The surface this binder covers is a mostly helical patch of leucine, isoleucine, valine and phenylalanine side chains, with polar and charged residues alongside. It belongs to a DNA-binding transcriptional regulator from Flavobacteriaceae with an XRE-family helix-turn-helix domain.

Target sequence, possibly one domain of the protein: MFFVDFCSMSRTRKNPIPEIVVLFGKRIKELRLERKMSQMDVGAALGIDRENIRKYEKGLQEPKLSTIIKFAELFEVDFEKLVSNS

Starting minibinder, 64 residues: QLNLEDPTLRALRERIKRIVRQSKSYEEAIELLSKLVRYYVKNNGISKEKVYKVFEEVIEEEEQ

A model of the two together, with the target as the first chain:
């Protein structure tokens, strides 16, 4: 018998996180996995705690603009592509 | 060579500051900053790498 996790969709955050922060998290996770890097590998490369990498990937932590640029440099992509669907 | 006394680079720094302070979202800031890169590279002969270095310096200062 499996326990189903329930997530309140009506829960309100103090400062709503923009949709593109969630997109950023999905994009950096995709890029990390493509390069076969662990969250710890990425954290070591950027000087960022692994826990913060986890939060970014889940859209739970709003990155500074400078942080977005650092991820783009690590993965060798243009920084605008980390926050754009198209 | 990066020259902070250069009027062109001083103007670039001010435009970056305005974008960071006045943008309503990351997407808006990224779009405007990307246009600045293309403008300065095309019209002022400044390398893309030098423009990105100015971006990093100014943005980190604003984030203090």
């Amino acid at each position: 018998m499996f326990f189903v996790d329930f997530c309140s969709m009506s829960r309100t955050r103090k400062n709503p996180i923009p949709e593109i922060v969630v997109l950023f998290g999905k994009r950096i996770k995709e890029l990390r996995l493509e390069r076969k890097m662990s969250q710890m590998d990425v954290g070591a490369a950027l000087g960022i705690d692994r826990e913060n990498i986890r939060k970014y990937e889940k859209g739970l932590q709003e990155p500074k603009l400078s942080t977005i640029i650092k991820f783009a440099e690590l993965f060798e992509v243009d920084f605008e592509k980390l926050v754009s669907n198209s | 060579q990066l020259n902070l006394e250069d009027p062109t680079l001083r103007a670039l720094r001010e435009r970056i500051k305005r974008i960071v302070r006045q943008s309503k979202s990351y997407e808006e800031a990224i779009e405007l900053l990307s246009k600045l890169v293309r403008y300065y590279v095309k019209n002022n002969g400044i390398s893309k790498e030098k423009v990105y270095k100015v971006f990093e310096e100014v943005i980190e200062e604003e984030e203090q």

All structures and outcomes described here are computed predictions, and none comes from an experiment.

The binder meets the target with its second and third helices. From helix 2, Y26 lies against target I20, P63 and I68, I30 against L65 and V83, and S34 against E80. From helix 3, Y52 meets target F79, E56 meets I69, I59 covers L65 and S66, and E63 sits beside K64. Each mutant is made from, and compared with, the best design so far, called the parent sequence.

Q: What does Y52W do in binder helix 3?

A: It is predicted to impair binding. Y52 rests on target F79, whereas the tryptophan mutant cannot be placed reliably on the target. The larger double ring may fit poorly there, though there are no new contacts to confirm this. Y52 stays.

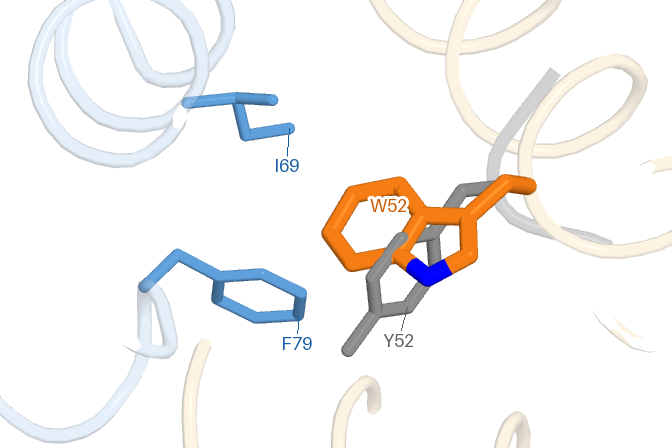
Y52W is overlaid on the parent pose near target I69 and F79, with the old side chain gray, the new one orange and target residues blue. In every panel, a dashed line is a polar contact in that particular model; a bond that most other predictions lack is treated as absent in the text.

Q: How does the double mutant E27I/E63S fare?

A: The pair is predicted to impair binding and is dropped. E27, in helix 2, only grazes target I20. E63, at the end of helix 3, lies against target K64 and hydrogen-bonds to the S66 side chain and the backbone of L65 and S66. The mutant has no dependable bound structure. Serine is probably too short to reproduce those hydrogen bonds, but this comparison cannot separate the two mutations.

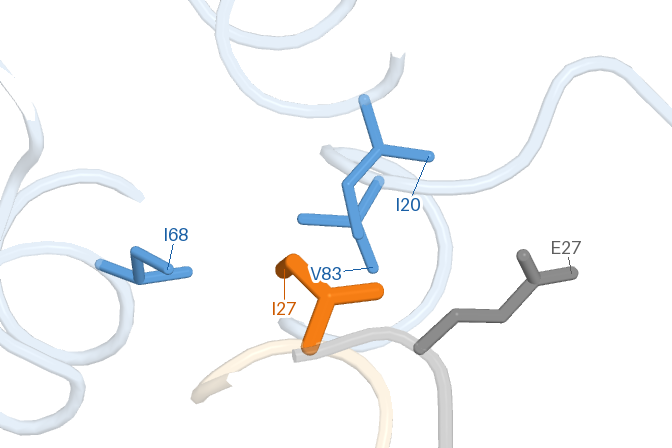
E27I is overlaid on the parent pose with target I20, I68 and V83.

Q: What happens with E56Y, in helix 3?

A: Predicted binding is about the same. E56 lies against target I69, close to the like charge of target E73. Tyrosine removes that charge and instead contacts target S66 and K70, hydrogen-bonding to the lysine. Binder Y52 also gains contact with target E73 and a hydrogen bond to the V77 backbone. These gains may merely offset the lost I69 contact, and the parent sequence keeps E56.

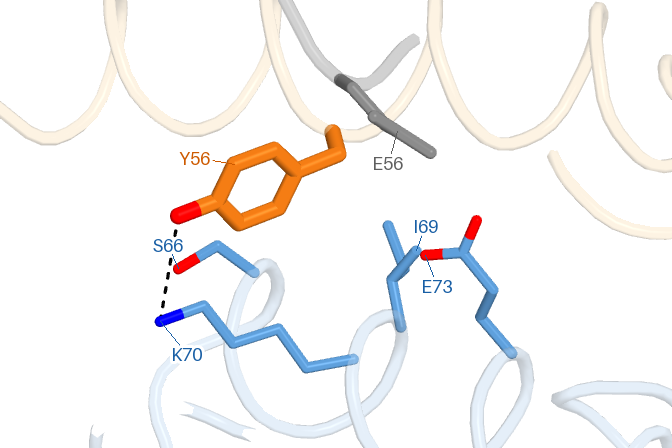
E56Y is shown with target S66, I69, K70 and E73.

Q: And E57A, one position along?

A: This mutation is predicted to improve binding. Neither glutamate nor alanine here makes lasting contact with the target, so the effect appears indirect. Binder Y52 now rests against target E73, and binder K53 forms a salt bridge with it. Removing a negative charge one helical turn from K53 may free that lysine to reach the target, and alanine also suits a helix. E57A enters the parent sequence.

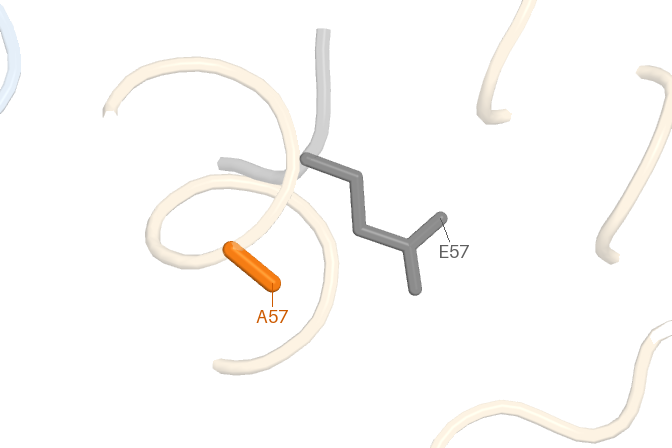
E57A is shown with no target residue close enough to draw.

Q: What is the effect of R38I, in helix 2?

A: It leaves predicted binding essentially unchanged. R38 only brushes target E80, and isoleucine finds no stable partner on the target. Although arginine and glutamate carry opposite charges, so light a contact seems to contribute little. R38 is retained.

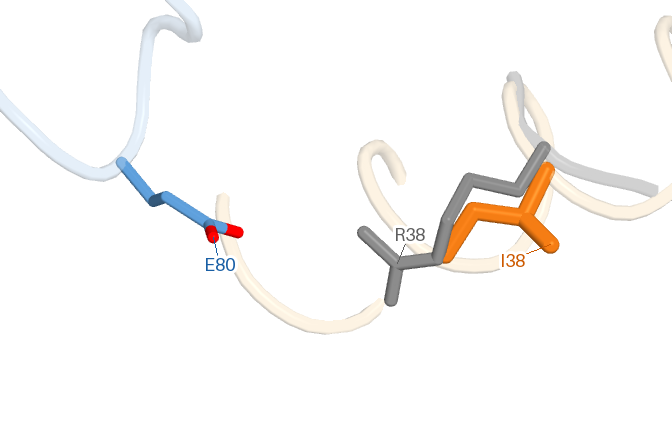
R38I is shown with target E80.

Q: What comes of combining mutations on both helices in A29V/I59R?

A: Together they are predicted to impair binding severely. In the parent sequence, A29 just reaches target L65, while I59 covers L65 and S66. No reliable placement emerges for the mutant. A long, charged arginine is probably ill suited to lying on a leucine, and valine could add crowding from the other helix. Either or both may be responsible, and neither is kept.

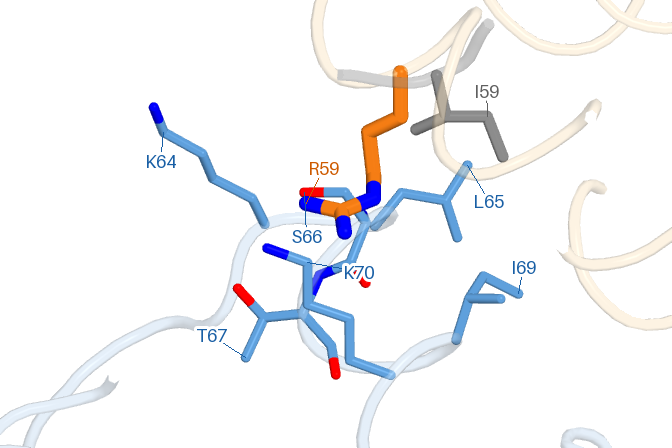
I59R is overlaid on the parent pose near target K64, L65, S66 and I69.

Q: How does E60W, in helix 3, compare with the parent sequence?

A: Binding is expected to stay about level. E60 forms a salt bridge with target K70, whereas tryptophan only skims target S66. Elsewhere, binder S34 gains a hydrogen bond to target E80. That bond may compensate, or the salt bridge may be worth little, as is common for charge pairs exposed to water. E60 remains.

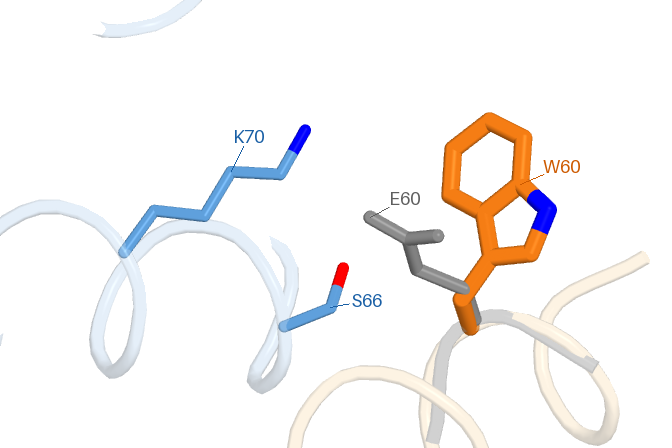
E60W is shown with target S66 and K70.

Q: What about I30L/K48E?

A: This mutant is predicted to impair binding greatly and is set aside. I30, in helix 2, now nestles among target L65, F79, E80 and V83, and K48, in helix 3, forms a salt bridge with target D78. With both changed, the bound arrangement is uncertain. Leucine branches differently and may fit the hydrophobic patch less well, while glutamate would face an aspartate of like charge. The share of each is unknown.

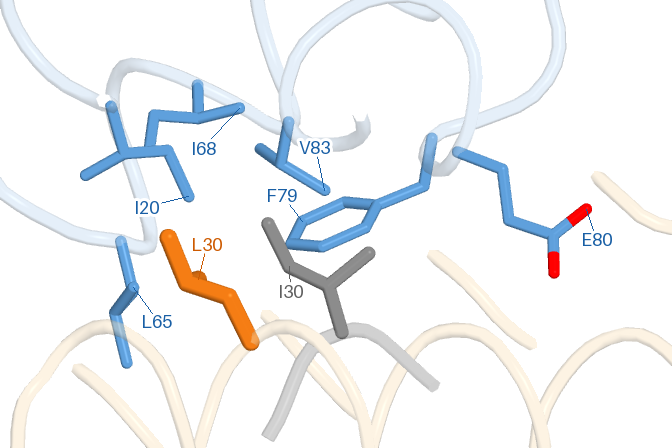
I30L is shown among target I20, L65, I68, F79, E80 and V83.

Q: What does Y26V do in helix 2?

A: Valine here is predicted to improve binding. In the parent sequence, Y26 lies against target I20 and E62 and hydrogen-bonds to E62 and the P63 backbone. Valine gives up those bonds and only lightly touches target I20, P63, L65 and I68. Farther along the helix, however, binder A29 and L33 settle onto target L65, and S34 hydrogen-bonds to target E80. The smaller side chain plausibly lets the whole helix sit more snugly. Y26V is carried forward with E57A.

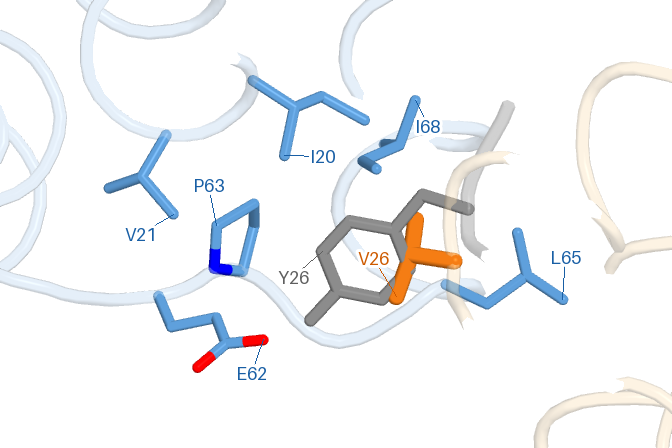
Y26V is shown with target I20, E62, P63, L65 and I68.

Q: How does S34K, on the same helix, turn out?

A: The lysine is predicted to impair binding. S34 sits against target E80 and hydrogen-bonds to it. Lysine might seem a natural partner for that glutamate, but it makes only glancing contact with target V83 and S84. Binder V37 also loses target F79, binder F55 loses target I69, and a salt bridge now present between binder R38 and target E80 breaks. Such scattered losses suggest that the long side chain displaces the binder. S34 is kept.

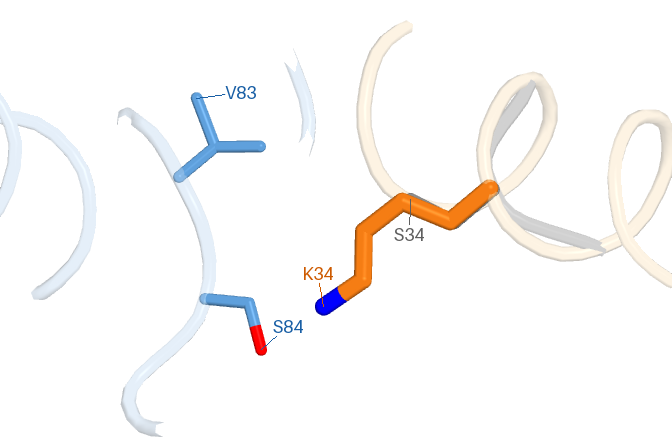
S34K is shown near target V83 and S84, with the parent binder overlaid on the mutant pose.

Q: What follows from F55I/I59A, both in helix 3?

A: The pair is predicted to improve binding greatly. Each smaller side chain keeps its predecessor's partners: target I69 and F79 for position 55, and target L65 and S66 for position 59. Binder Y52 and E56 gain contact with target I69, while binder A29 leaves L65. Less bulk may let helix 3 lie closer to the target, although neither mutation can be credited alone. Both join the parent sequence.

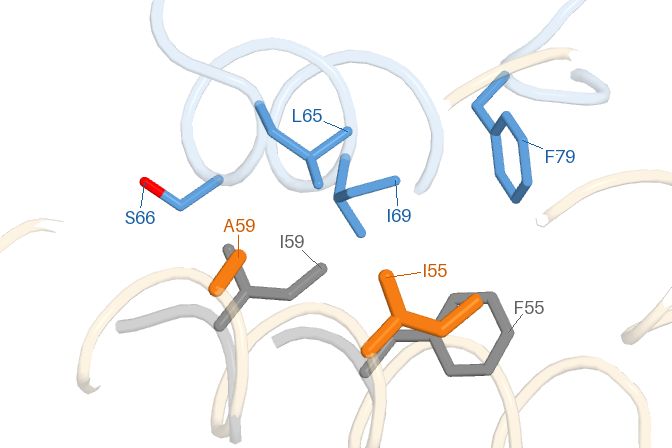
F55I/I59A is shown with target L65, S66, I69 and F79.

Q: What is the result of E27Q, in helix 2?

A: Little changes in predicted binding. Glutamine rests on target I20 just as glutamate now does, so the contact seems to depend on their shared shape more than on charge. This hints that E63S was the costly part of E27I/E63S, though glutamine is no test of isoleucine. E27 stays.

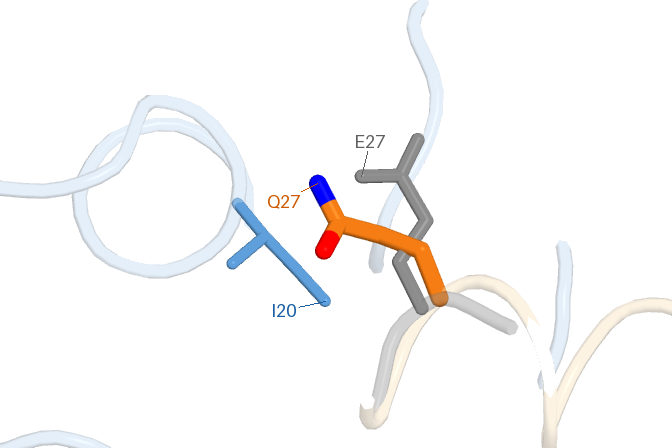
E27Q is shown beside target I20.

Q: How does the binder respond to A59F?

A: Phenylalanine is predicted to impair binding sharply. A59 sits against target L65 and S66, and the mutant has no trustworthy position on the target. The ring probably needs more room than this part of helix 3 has. That fits the other residues tried here, since alanine and isoleucine are accommodated while the double mutant containing arginine fares badly. A59 is retained.

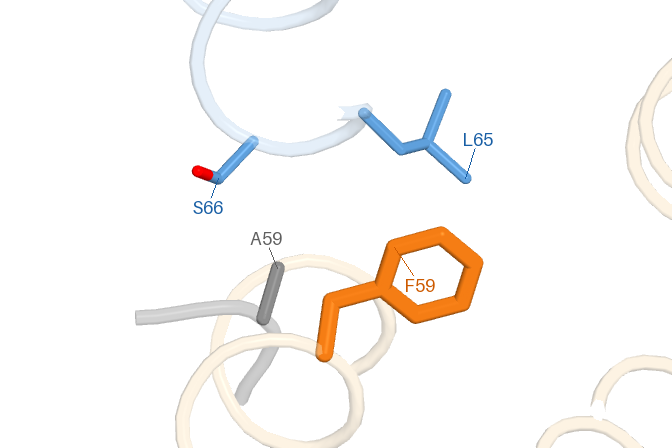
A59F is shown with target L65 and S66.

Q: And E60Q, next to it?

A: Predicted binding holds roughly steady. The salt bridge to target K70 gives way to faint contacts with target S66 and K70. Since both glutamine and tryptophan remove the bridge at no clear cost, it appears dispensable. The parent sequence is unchanged.

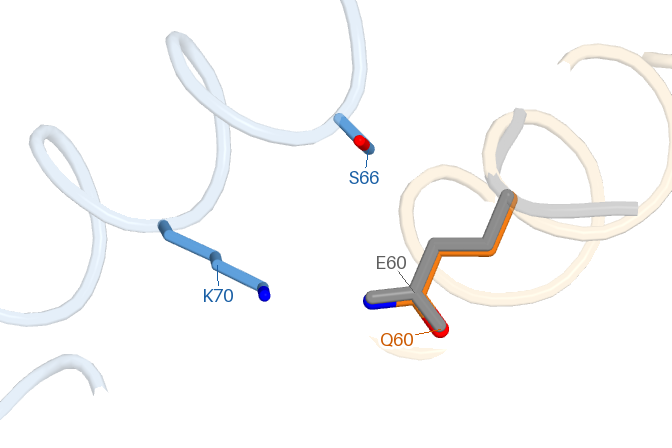
E60Q is shown with target S66 and K70.

Q: What does L33F do in helix 2?

A: It is predicted to impair binding by a wide margin. L33 lies on target L65 and F79. Phenylalanine keeps both and reaches I69, and binder A29 regains target L65. However, binder S34 loses target F79, and binder Y52 loses both its contact with I69 and its hydrogen bond to the F79 backbone. The ring seems to make its extra contact by pushing neighbours out of place. L33 remains.

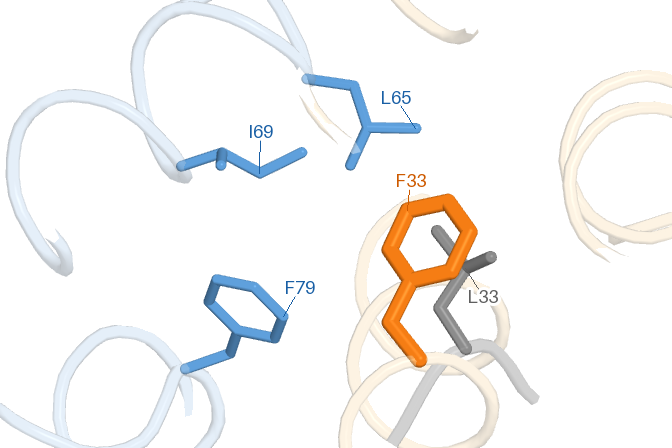
L33F is shown with target L65, I69 and F79.

Q: How does Y52F fare in helix 3?

A: Removing the hydroxyl is predicted to impair binding. Y52 now lies against target I69, E73 and F79 and hydrogen-bonds to the F79 backbone. Phenylalanine still touches E73 and F79 but loses the bond and the I69 contact, and binder S34 also parts from F79. The hydroxyl probably helps position the ring, a role that tryptophan would not reproduce either. Y52 stays.

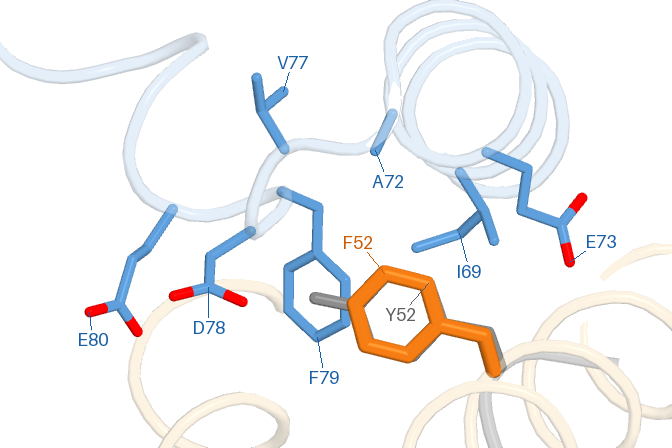
Y52F is shown with target residues including I69, E73, V77 and F79.

The best design overall carries Y26V/F55I/E57A/I59A, which together are predicted to improve binding greatly over the start, and its interface is modelled with confidence.

Final sequence: QLNLEDPTLRALRERIKRIVRQSKSVEEAIELLSKLVRYYVKNNGISKEKVYKVIEAVAEEEEQ

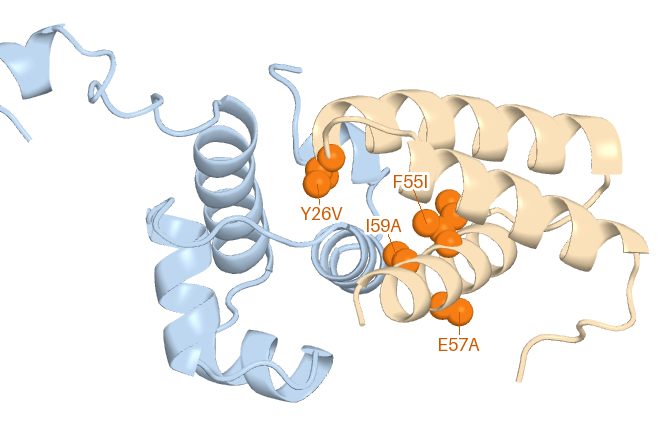
The whole final complex is shown with the target pale blue, the binder pale orange and the side chains that differ from the start as orange spheres.

Against this target, the predictions favor two helices fitted closely over the hydrophobic surface around L65, I69 and F79. On binder helix 2, aliphatic I30 and L33 cover that surface, with V37 on target F79 and a compact V26 by target I20. Position 34 does better with a small serine than with lysine beside target E80. On helix 3, the favored combination is isoleucine at 55 with alanine at 59, and position 52 calls for tyrosine, with both its ring and its hydroxyl.

Around this centre, the favored design pairs binder K48 with target D78 and binder K53 with target E73, has alanine at 57, and keeps E63 hydrogen-bonded to target L65 and S66. The evidence for K48 and E63 comes only from double mutants, and K53 is never varied. Binder positions 27, 38, 56 and 60 tolerate the single mutations tried. The predictions argue against phenylalanine at 33 or 59, a long lysine at 34 and other aromatic rings at 52, and they suggest that a close fit of the whole helix matters more here than extra contacts from one large side chain.